# Mutating a minibinder against a Chitinophaga sigma factor

The target is an RNA polymerase sigma-70 factor of the ECF subfamily, from Chitinophaga.

Target sequence: MTAHSTDIALFHLVKANSIEGFTALYARHWEELYGYAFKILPDKDHVEDVLQELFLHIWDKRDTINIESSVKAYLFKSLKNRIYNFLKANAVKHAHYQVLLNSISSLAEEDTIIEKKEHTKRLLHHLEVLPDKMRRIAKLYLMEGLNIKEISDHLSLSEHTIRNQLNNVRRRLLRK

Starting binder sequence: VLKALARAAFRLAFDVMSENKGDGDLSEEAWKAAEAFFSLFLELAEQVKKKEKKKKKKKKKKK

Modelled complex:
Amino acid sequence: MTAHSTDIALFHLVKANSIEGFTALYARHWEELYGYAFKILPDKDHVEDVLQELFLHIWDKRDTINIESSVKAYLFKSLKNRIYNFLKANAVKHAHYQVLLNSISSLAEEDTIIEKKEHTKRLLHHLEVLPDKMRRIAKLYLMEGLNIKEISDHLSLSEHTIRNQLNNVRRRLLRK
Amino acid sequence: VLKALARAAFRLAFDVMSENKGDGDLSEEAWKAAEAFFSLFLELAEQVKKKEKKKKKKKKKKK
């Protein structure tokens, strides 16, 4: 069975109000969606927010959503729109957000999916080659799910320092 | 308050998923836990939505 056929079956389970189908659909796609969003958004809390809202929307509108292409393509299009709206609302703060907005608008569906898989692989690899301090902060944030305040408390570093280190991780990943 | 609980439920489901993907152990029990957390998330999110609809209507009515 192809991944496309499995996704369609899971989406039909969601339309039938199946929590099991909803959970399975999330489990199949969360890692790719998370990796894509984290490449663009500045922190984990925003990534989780857009994922939460994406899947809540699917549930809320399950009767009216008509997927004309693949389920994966629908998920990424919807995620991209939510990220775009976040960046646009905050573009005044950061010039590099405008560069990221331009990157989102230029992405093609299938080539983009391949590039996202490669970026996810690079993220995991680059965490292991980071300097020790930066690696610890990135792992606490990405792997253990601590927010910036919690990391600040655990490492006795300011929230400003934590945010700067996470920005540096992101810059290293975008550069390479 | 309800928003915070809904967010916590979603995060618990996410944590179950990400930990078991890394371990490869106890995926059946973890799967059931994730389903329970997602079920709670969806219930809480529905309650939040009902409250936000009432607040949104109220605020748009008086600017």

No experimental measurements underlie the structures or binding outcomes described here; all are computed predictions.

## Step 1: F14W/K49R

The starting binder is the first incumbent, the design against which a variant is judged. Its F14, in helix 1, rests against target W30 and Y34, while its K49, in helix 2, forms a salt bridge with target D60.

Introducing F14W/K49R lowers the predicted affinity, and the incumbent stays. The variant cannot be placed reliably on the target, so its contacts are unknown. Both mutations preserve chemical character while adding bulk, which may be hard to accommodate, but their effects cannot be separated.

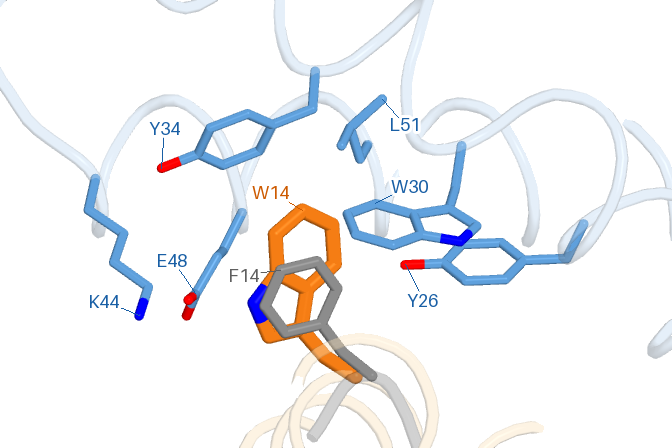
F14W near target W30, Y34 and E48, with the old side chain in gray, the new one in orange and target residues in blue. Dashes in these pictures mark polar contacts in a single prediction; the text counts only contacts that most of the models share.

## Step 2: L42F/K63N

Binder L42, in helix 2, lies against target F22 and W59. The binder's terminal K63 has no lasting contact.

L42F/K63N appears to impair binding in the model and is discarded. No dependable bound structure emerges. Position 42 is the likelier cause, since a rigid ring may not fit where leucine does.

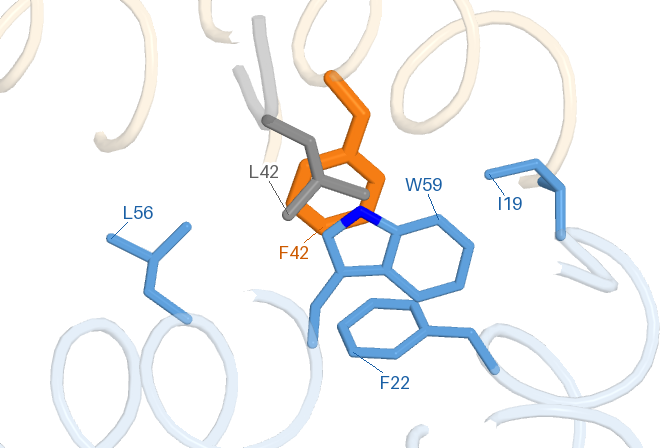
L42F beside target F22, L56 and W59.

## Step 3: F14T/A34I/F41I

These mutations replace binder F14, which meets target W30 and Y34, and two residues of helix 2: A34, which grazes target T23, and F41, which covers target Q52 and L56.

Under F14T/A34I/F41I, predicted binding is worse, so the incumbent remains. The binding mode is uncertain. Exchanging two aromatic rings for shorter, branched side chains plausibly leaves gaps, although the added bulk at position 34 could also contribute.

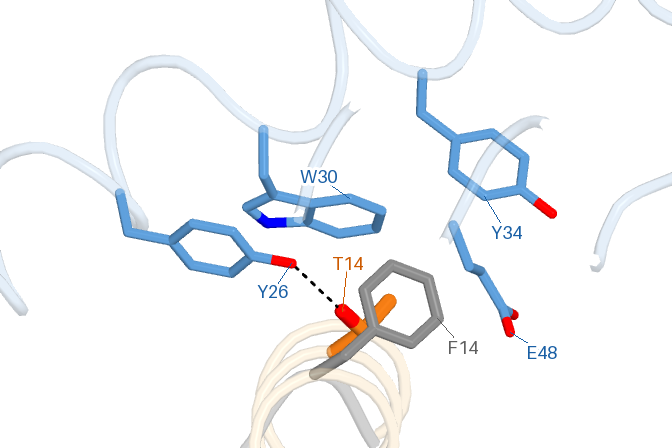
F14T near target Y26, W30 and Y34.

## Step 4: A34M/F41M

Binder A34, at the edge of target T23, and binder F41, against target Q52 and L56, now both become methionine.

Introducing this pair reduces the computed affinity, and it is dropped. Again the model finds no convincing placement. Flexible methionine may be a poor substitute for a flat ring, or position 34 may need to stay small; neither mutation is tested alone.

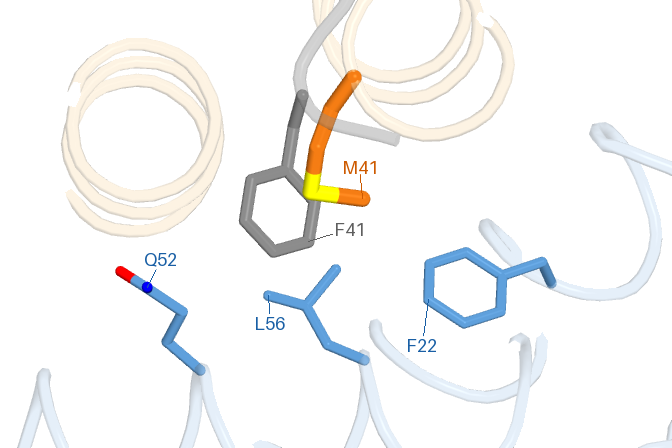
F41M with target F22, Q52 and L56.

## Step 5: A6R/M17F/K21A

In binder helix 1, A6 has no persistent contact and M17 touches target T23 and A27. Binder K21, in the loop between the helices, pairs with target E31.

A6R/M17F/K21A appears to improve predicted binding, and the variant becomes the incumbent. Binder F17 spans target T23, Y26, A27 and W30. Binder A21 gives up the salt bridge but settles against target W30, and binder R6 brushes target Q52 and L56.

The binder also shifts. Its R11 now lies against target E48, its A45 loosens from target L56, and its E46 moves away from the like charge of target D60. Broader coverage of an aromatic patch by F17 is a reasonable explanation, but the gain belongs to the mutations as a set.

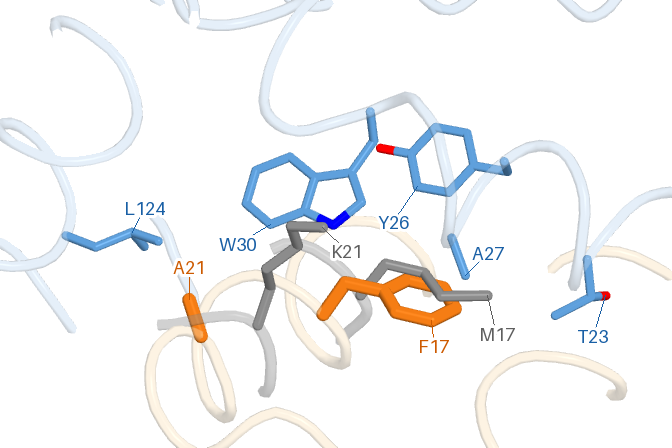
M17F and K21A near target T23, Y26, A27 and W30, with the old binder superimposed on the new pose.

## Step 6: W31Y/L42Q

Both mutations lie in binder helix 2, where W31 covers target T23, A24 and A27, and L42 meets target F22 and W59.

Under W31Y/L42Q, modelled binding is much worse, and the incumbent is retained. The variant has no trustworthy pose. A polar amide is probably ill suited to the nonpolar rings around position 42, and tyrosine offers less surface than tryptophan at position 31.

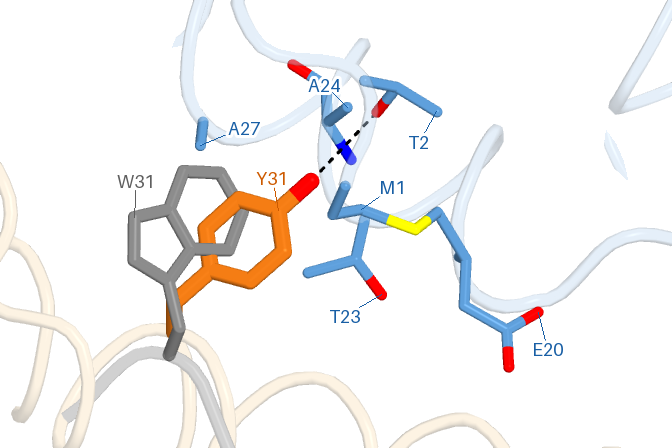
W31Y near target T23, A24 and A27.

## Step 7: L12E/S18V/W31F

In binder helix 1, L12 makes no regular contact and S18 only skims target W30. Binder W31 lies over target T23, A24 and A27.

Introducing L12E/S18V/W31F leaves the predicted affinity about the same, so the incumbent stands. Binder E12 stays clear of the target, while V18 reaches target W30 and M143. Binder F31 keeps target T23 and A24 but trades A27 for E20, and binder F17 loses target T23. Gains and losses may cancel. A smaller ring at position 31 seems tolerable in this combination, which points tentatively to L42Q as the larger problem in step 6.

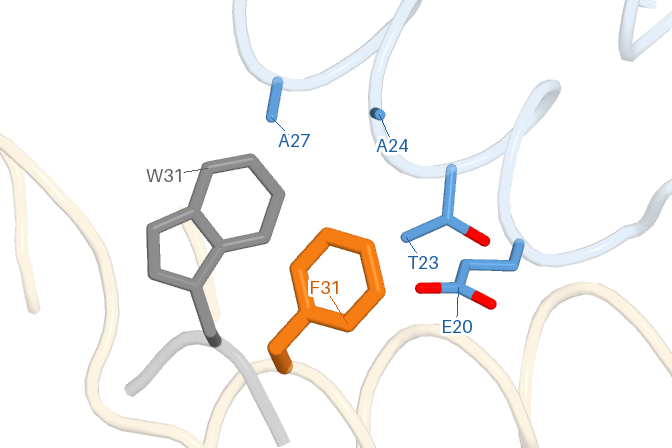
W31F among target E20, T23, A24 and A27.

## Step 8: D15W/E19A/E35R

Binder D15 and E19, in helix 1, have no stable contacts. Binder E35, in helix 2, touches target T23 and E20, bringing two negative charges close together.

D15W/E19A/E35R appears to weaken computed binding and is set aside. Binder R35 does form a salt bridge with target E20 and also touches I19. Binder W15 scarcely reaches target E48, and A19 remains free. However, the pose moves: binder R11 no longer lies against target E48, although it escapes target K44, and binder F17 leaves target T23. These lost contacts may outweigh the new charge pair.

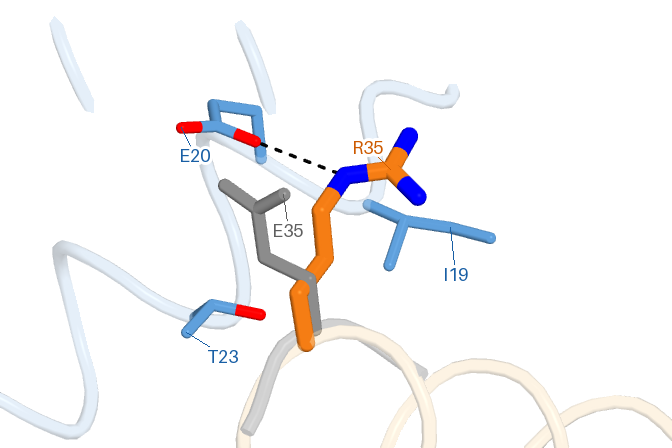
E35R beside target I19, E20 and T23.

## Step 9: R7W/A21K/A45S

Binder R7, in helix 1, forms a salt bridge with target D49. Binder A21 sits against target W30, and binder A45, in helix 2, lightly touches target L56.

Under R7W/A21K/A45S, predicted binding is far worse, and the variant is rejected. In a shifted pose, binder W7 hydrogen-bonds to target D49, K21 touches target E31 instead of W30, and S45 presses against target L56. Losing the positive charge opposite an acidic surface is a plausible cost. The restored lysine also fails to recover its original salt bridge.

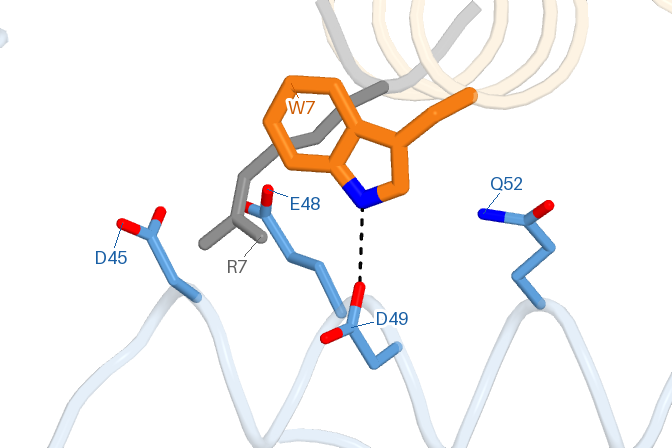
R7W near target D45, E48, D49 and Q52.

## Step 10: R11L/F14S

Binder R11, in helix 1, forms a salt bridge with target E48 but also sits near the positive target K44. A turn along the helix, binder F14 contacts target W30 and Y34.

Introducing R11L/F14S sharply lowers the expected affinity, leaving the incumbent in place. Binder L11 still touches target E48 but cannot pair with its charge. Binder S14 gains a hydrogen bond to target Y26 while losing both aromatic neighbors. That bond and closer contact between binder A45 and target L56 apparently do not repay the lost salt bridge and ring packing.

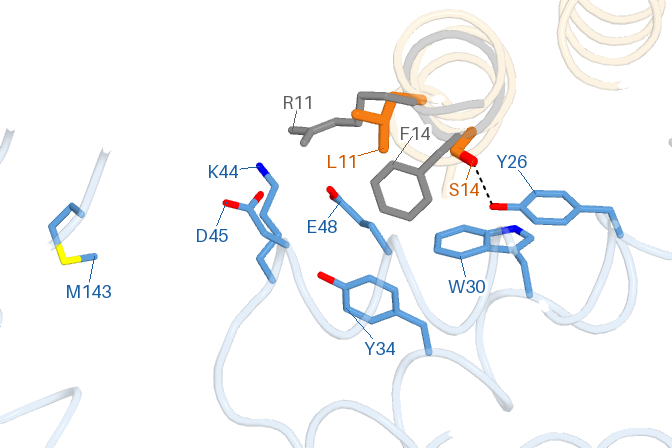
R11L and F14S with target Y26, W30, Y34, K44 and E48.

## Step 11: F14H/A30D

Binder F14, against target W30 and Y34, becomes histidine. Binder A30, in helix 2 and without a sustained contact, becomes aspartate.

F14H/A30D appears to strengthen modelled binding, and both mutations are carried forward. Binder H14 keeps target W30 and Y34, adds E48 and hydrogen-bonds to Y26. As the pose adjusts, binder R11 moves clear of target K44, though binder D15 approaches the like-charged target E48.

Histidine seems to combine the ring packing of phenylalanine with the hydrogen bond seen for serine. Binder D30 makes no steady contact, but an indirect contribution cannot be excluded.

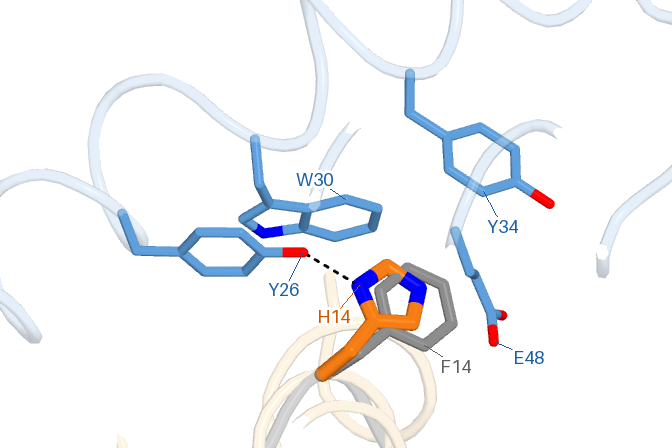
F14H among target Y26, W30, Y34 and E48, with the old binder overlaid on the new pose.

## Step 12: V1S

V1, at the binder's amino terminus, has no consistent contact with the target.

Under V1S, predicted binding is better, and this variant becomes the incumbent. The pose shifts, yet S1 is no more engaged than valine was. Serine often suits the start of a helix, but the contacts do not explain the gain.

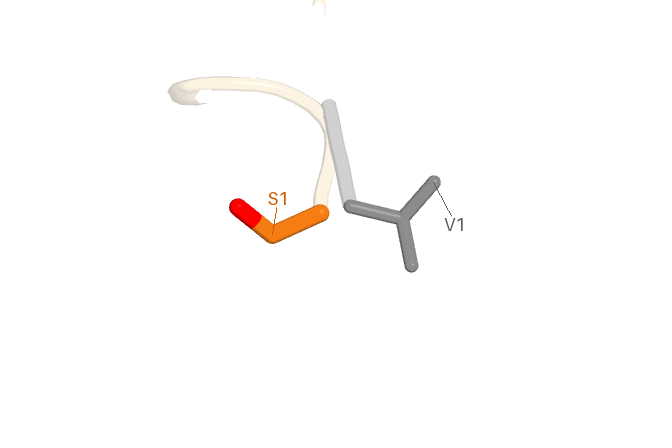
V1S with the old binder overlaid on the new pose and no target residue near enough to draw.

## Step 13: E29K

Binder E29 lies in helix 2 and holds no steady contact with the target.

Introducing E29K keeps the computed affinity roughly level, and the mutation is not adopted. The pose moves, but K29 also finds no partner. The charge probably matters little at this position outside the interface.

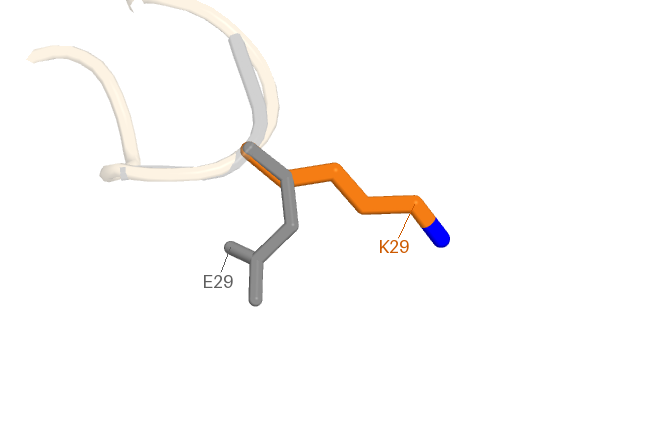
E29K with the old binder superimposed on the new pose and no target residue close enough to show.

## Step 14: L5Q/E35R/A45L

Binder L5, in helix 1, is out of regular contact. Binder E35 meets target E20 and T23, and binder A45 just reaches target L56.

L5Q/E35R/A45L appears to have little effect on predicted binding, so the incumbent stays. Binder Q5 remains free, R35 pairs with target E20 and touches I19, and L45 lies against target L56 and D60. As in step 8, the pose shifts, and neither binder R35 nor F17 holds target T23. That loss may offset the added contacts.

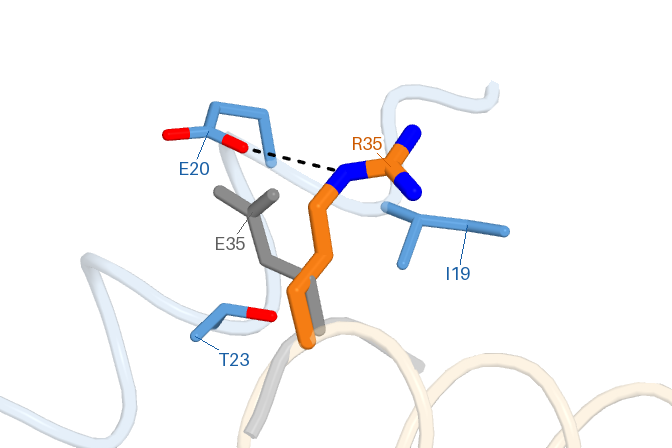
E35R near target I19, E20 and T23.

## Step 15: F10Q/E43W

Binder F10, in helix 1, nestles against target Y26, L51 and Q52. Binder E43, in helix 2, has no lasting partner.

Under F10Q/E43W, computed binding is much worse, and the variant is discarded. Its position on the target cannot be established. Replacing a well-packed ring with a polar amide is the likelier cause, although E43W is not tested separately.

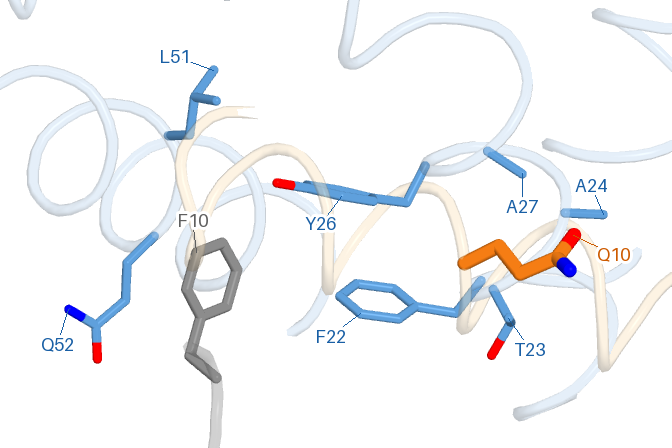
F10Q near target Y26, L51 and Q52, with the variant laid onto the earlier design's pose.

## Step 16: H14Y

Binder H14 hydrogen-bonds to target Y26 and contacts target W30, Y34 and E48.

Introducing H14Y greatly lowers the predicted affinity, so histidine stays. Binder Y14 retains target W30 and Y34 but loses the Y26 bond and the E48 contact. The binder shifts, and its R11 lets go of target D45 and D49. Binder R7 gains a hydrogen bond to the target D45 backbone and binder A45 closes on target L56, but binder E46 returns toward the negative target D60.

This mutation stands alone, so the whole loss traces to position 14. The longer side chain probably displaces the helix, consistent with the setback involving tryptophan in step 1.

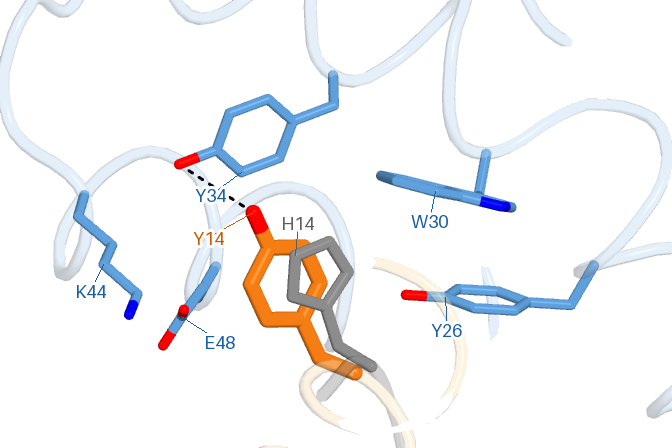
H14Y near target Y26, W30, Y34 and E48, with the old binder superimposed on the new pose.

## The resulting design

The best design is the incumbent from step 12, carrying V1S/A6R/F14H/M17F/K21A/A30D. It is predicted to bind far better than the starting binder, and its interface is modelled with confidence.

Final binder sequence: SLKALRRAAFRLAHDVFSENAGDGDLSEEDWKAAEAFFSLFLELAEQVKKKEKKKKKKKKKKK

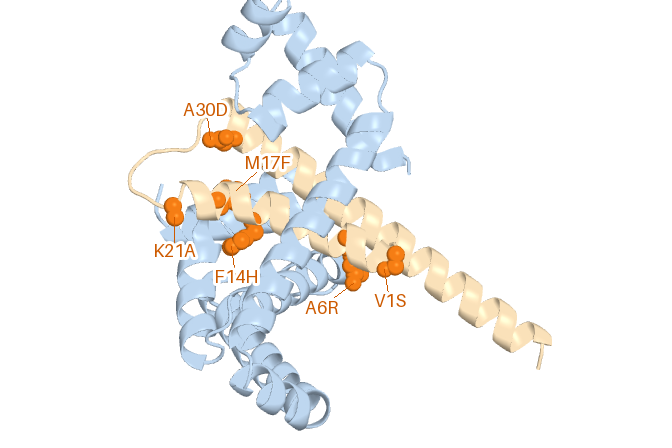
The whole final complex, with the target in pale blue, the binder in pale orange and side chains that differ from the start as orange spheres.

## What the target asks of a binder

The predictions favor rings against the target's helical surface. Binder F10 covers target Y26, L51 and Q52, and binder F17 spans target T23, Y26, A27 and W30, with a small A21 beside W30. At binder position 14, they favor histidine, a compact ring that can also hydrogen-bond to target Y26.

On helix 2, the favored designs keep an aromatic residue at position 31 over target T23 and A24, F41 against target Q52 and L56, and leucine at position 42 against target F22 and W59. Binder F38 also contacts target F22, T23 and Y26, though it is never varied.

Positive charges complete the modelled interface: binder R7 pairs with target D49, R11 with target D45, E48 and D49, and K49 with target D60. An additional salt bridge from position 35 to target E20 brings no net predicted gain in either combination tried.

The predictions argue against polar amides at binder positions 10 and 42, removing the arginines at 7 and 11, and either enlarging the ring or removing it at 14. Most of these lessons come from combined mutations and remain inferences; the clearest single warning is against tyrosine at position 14.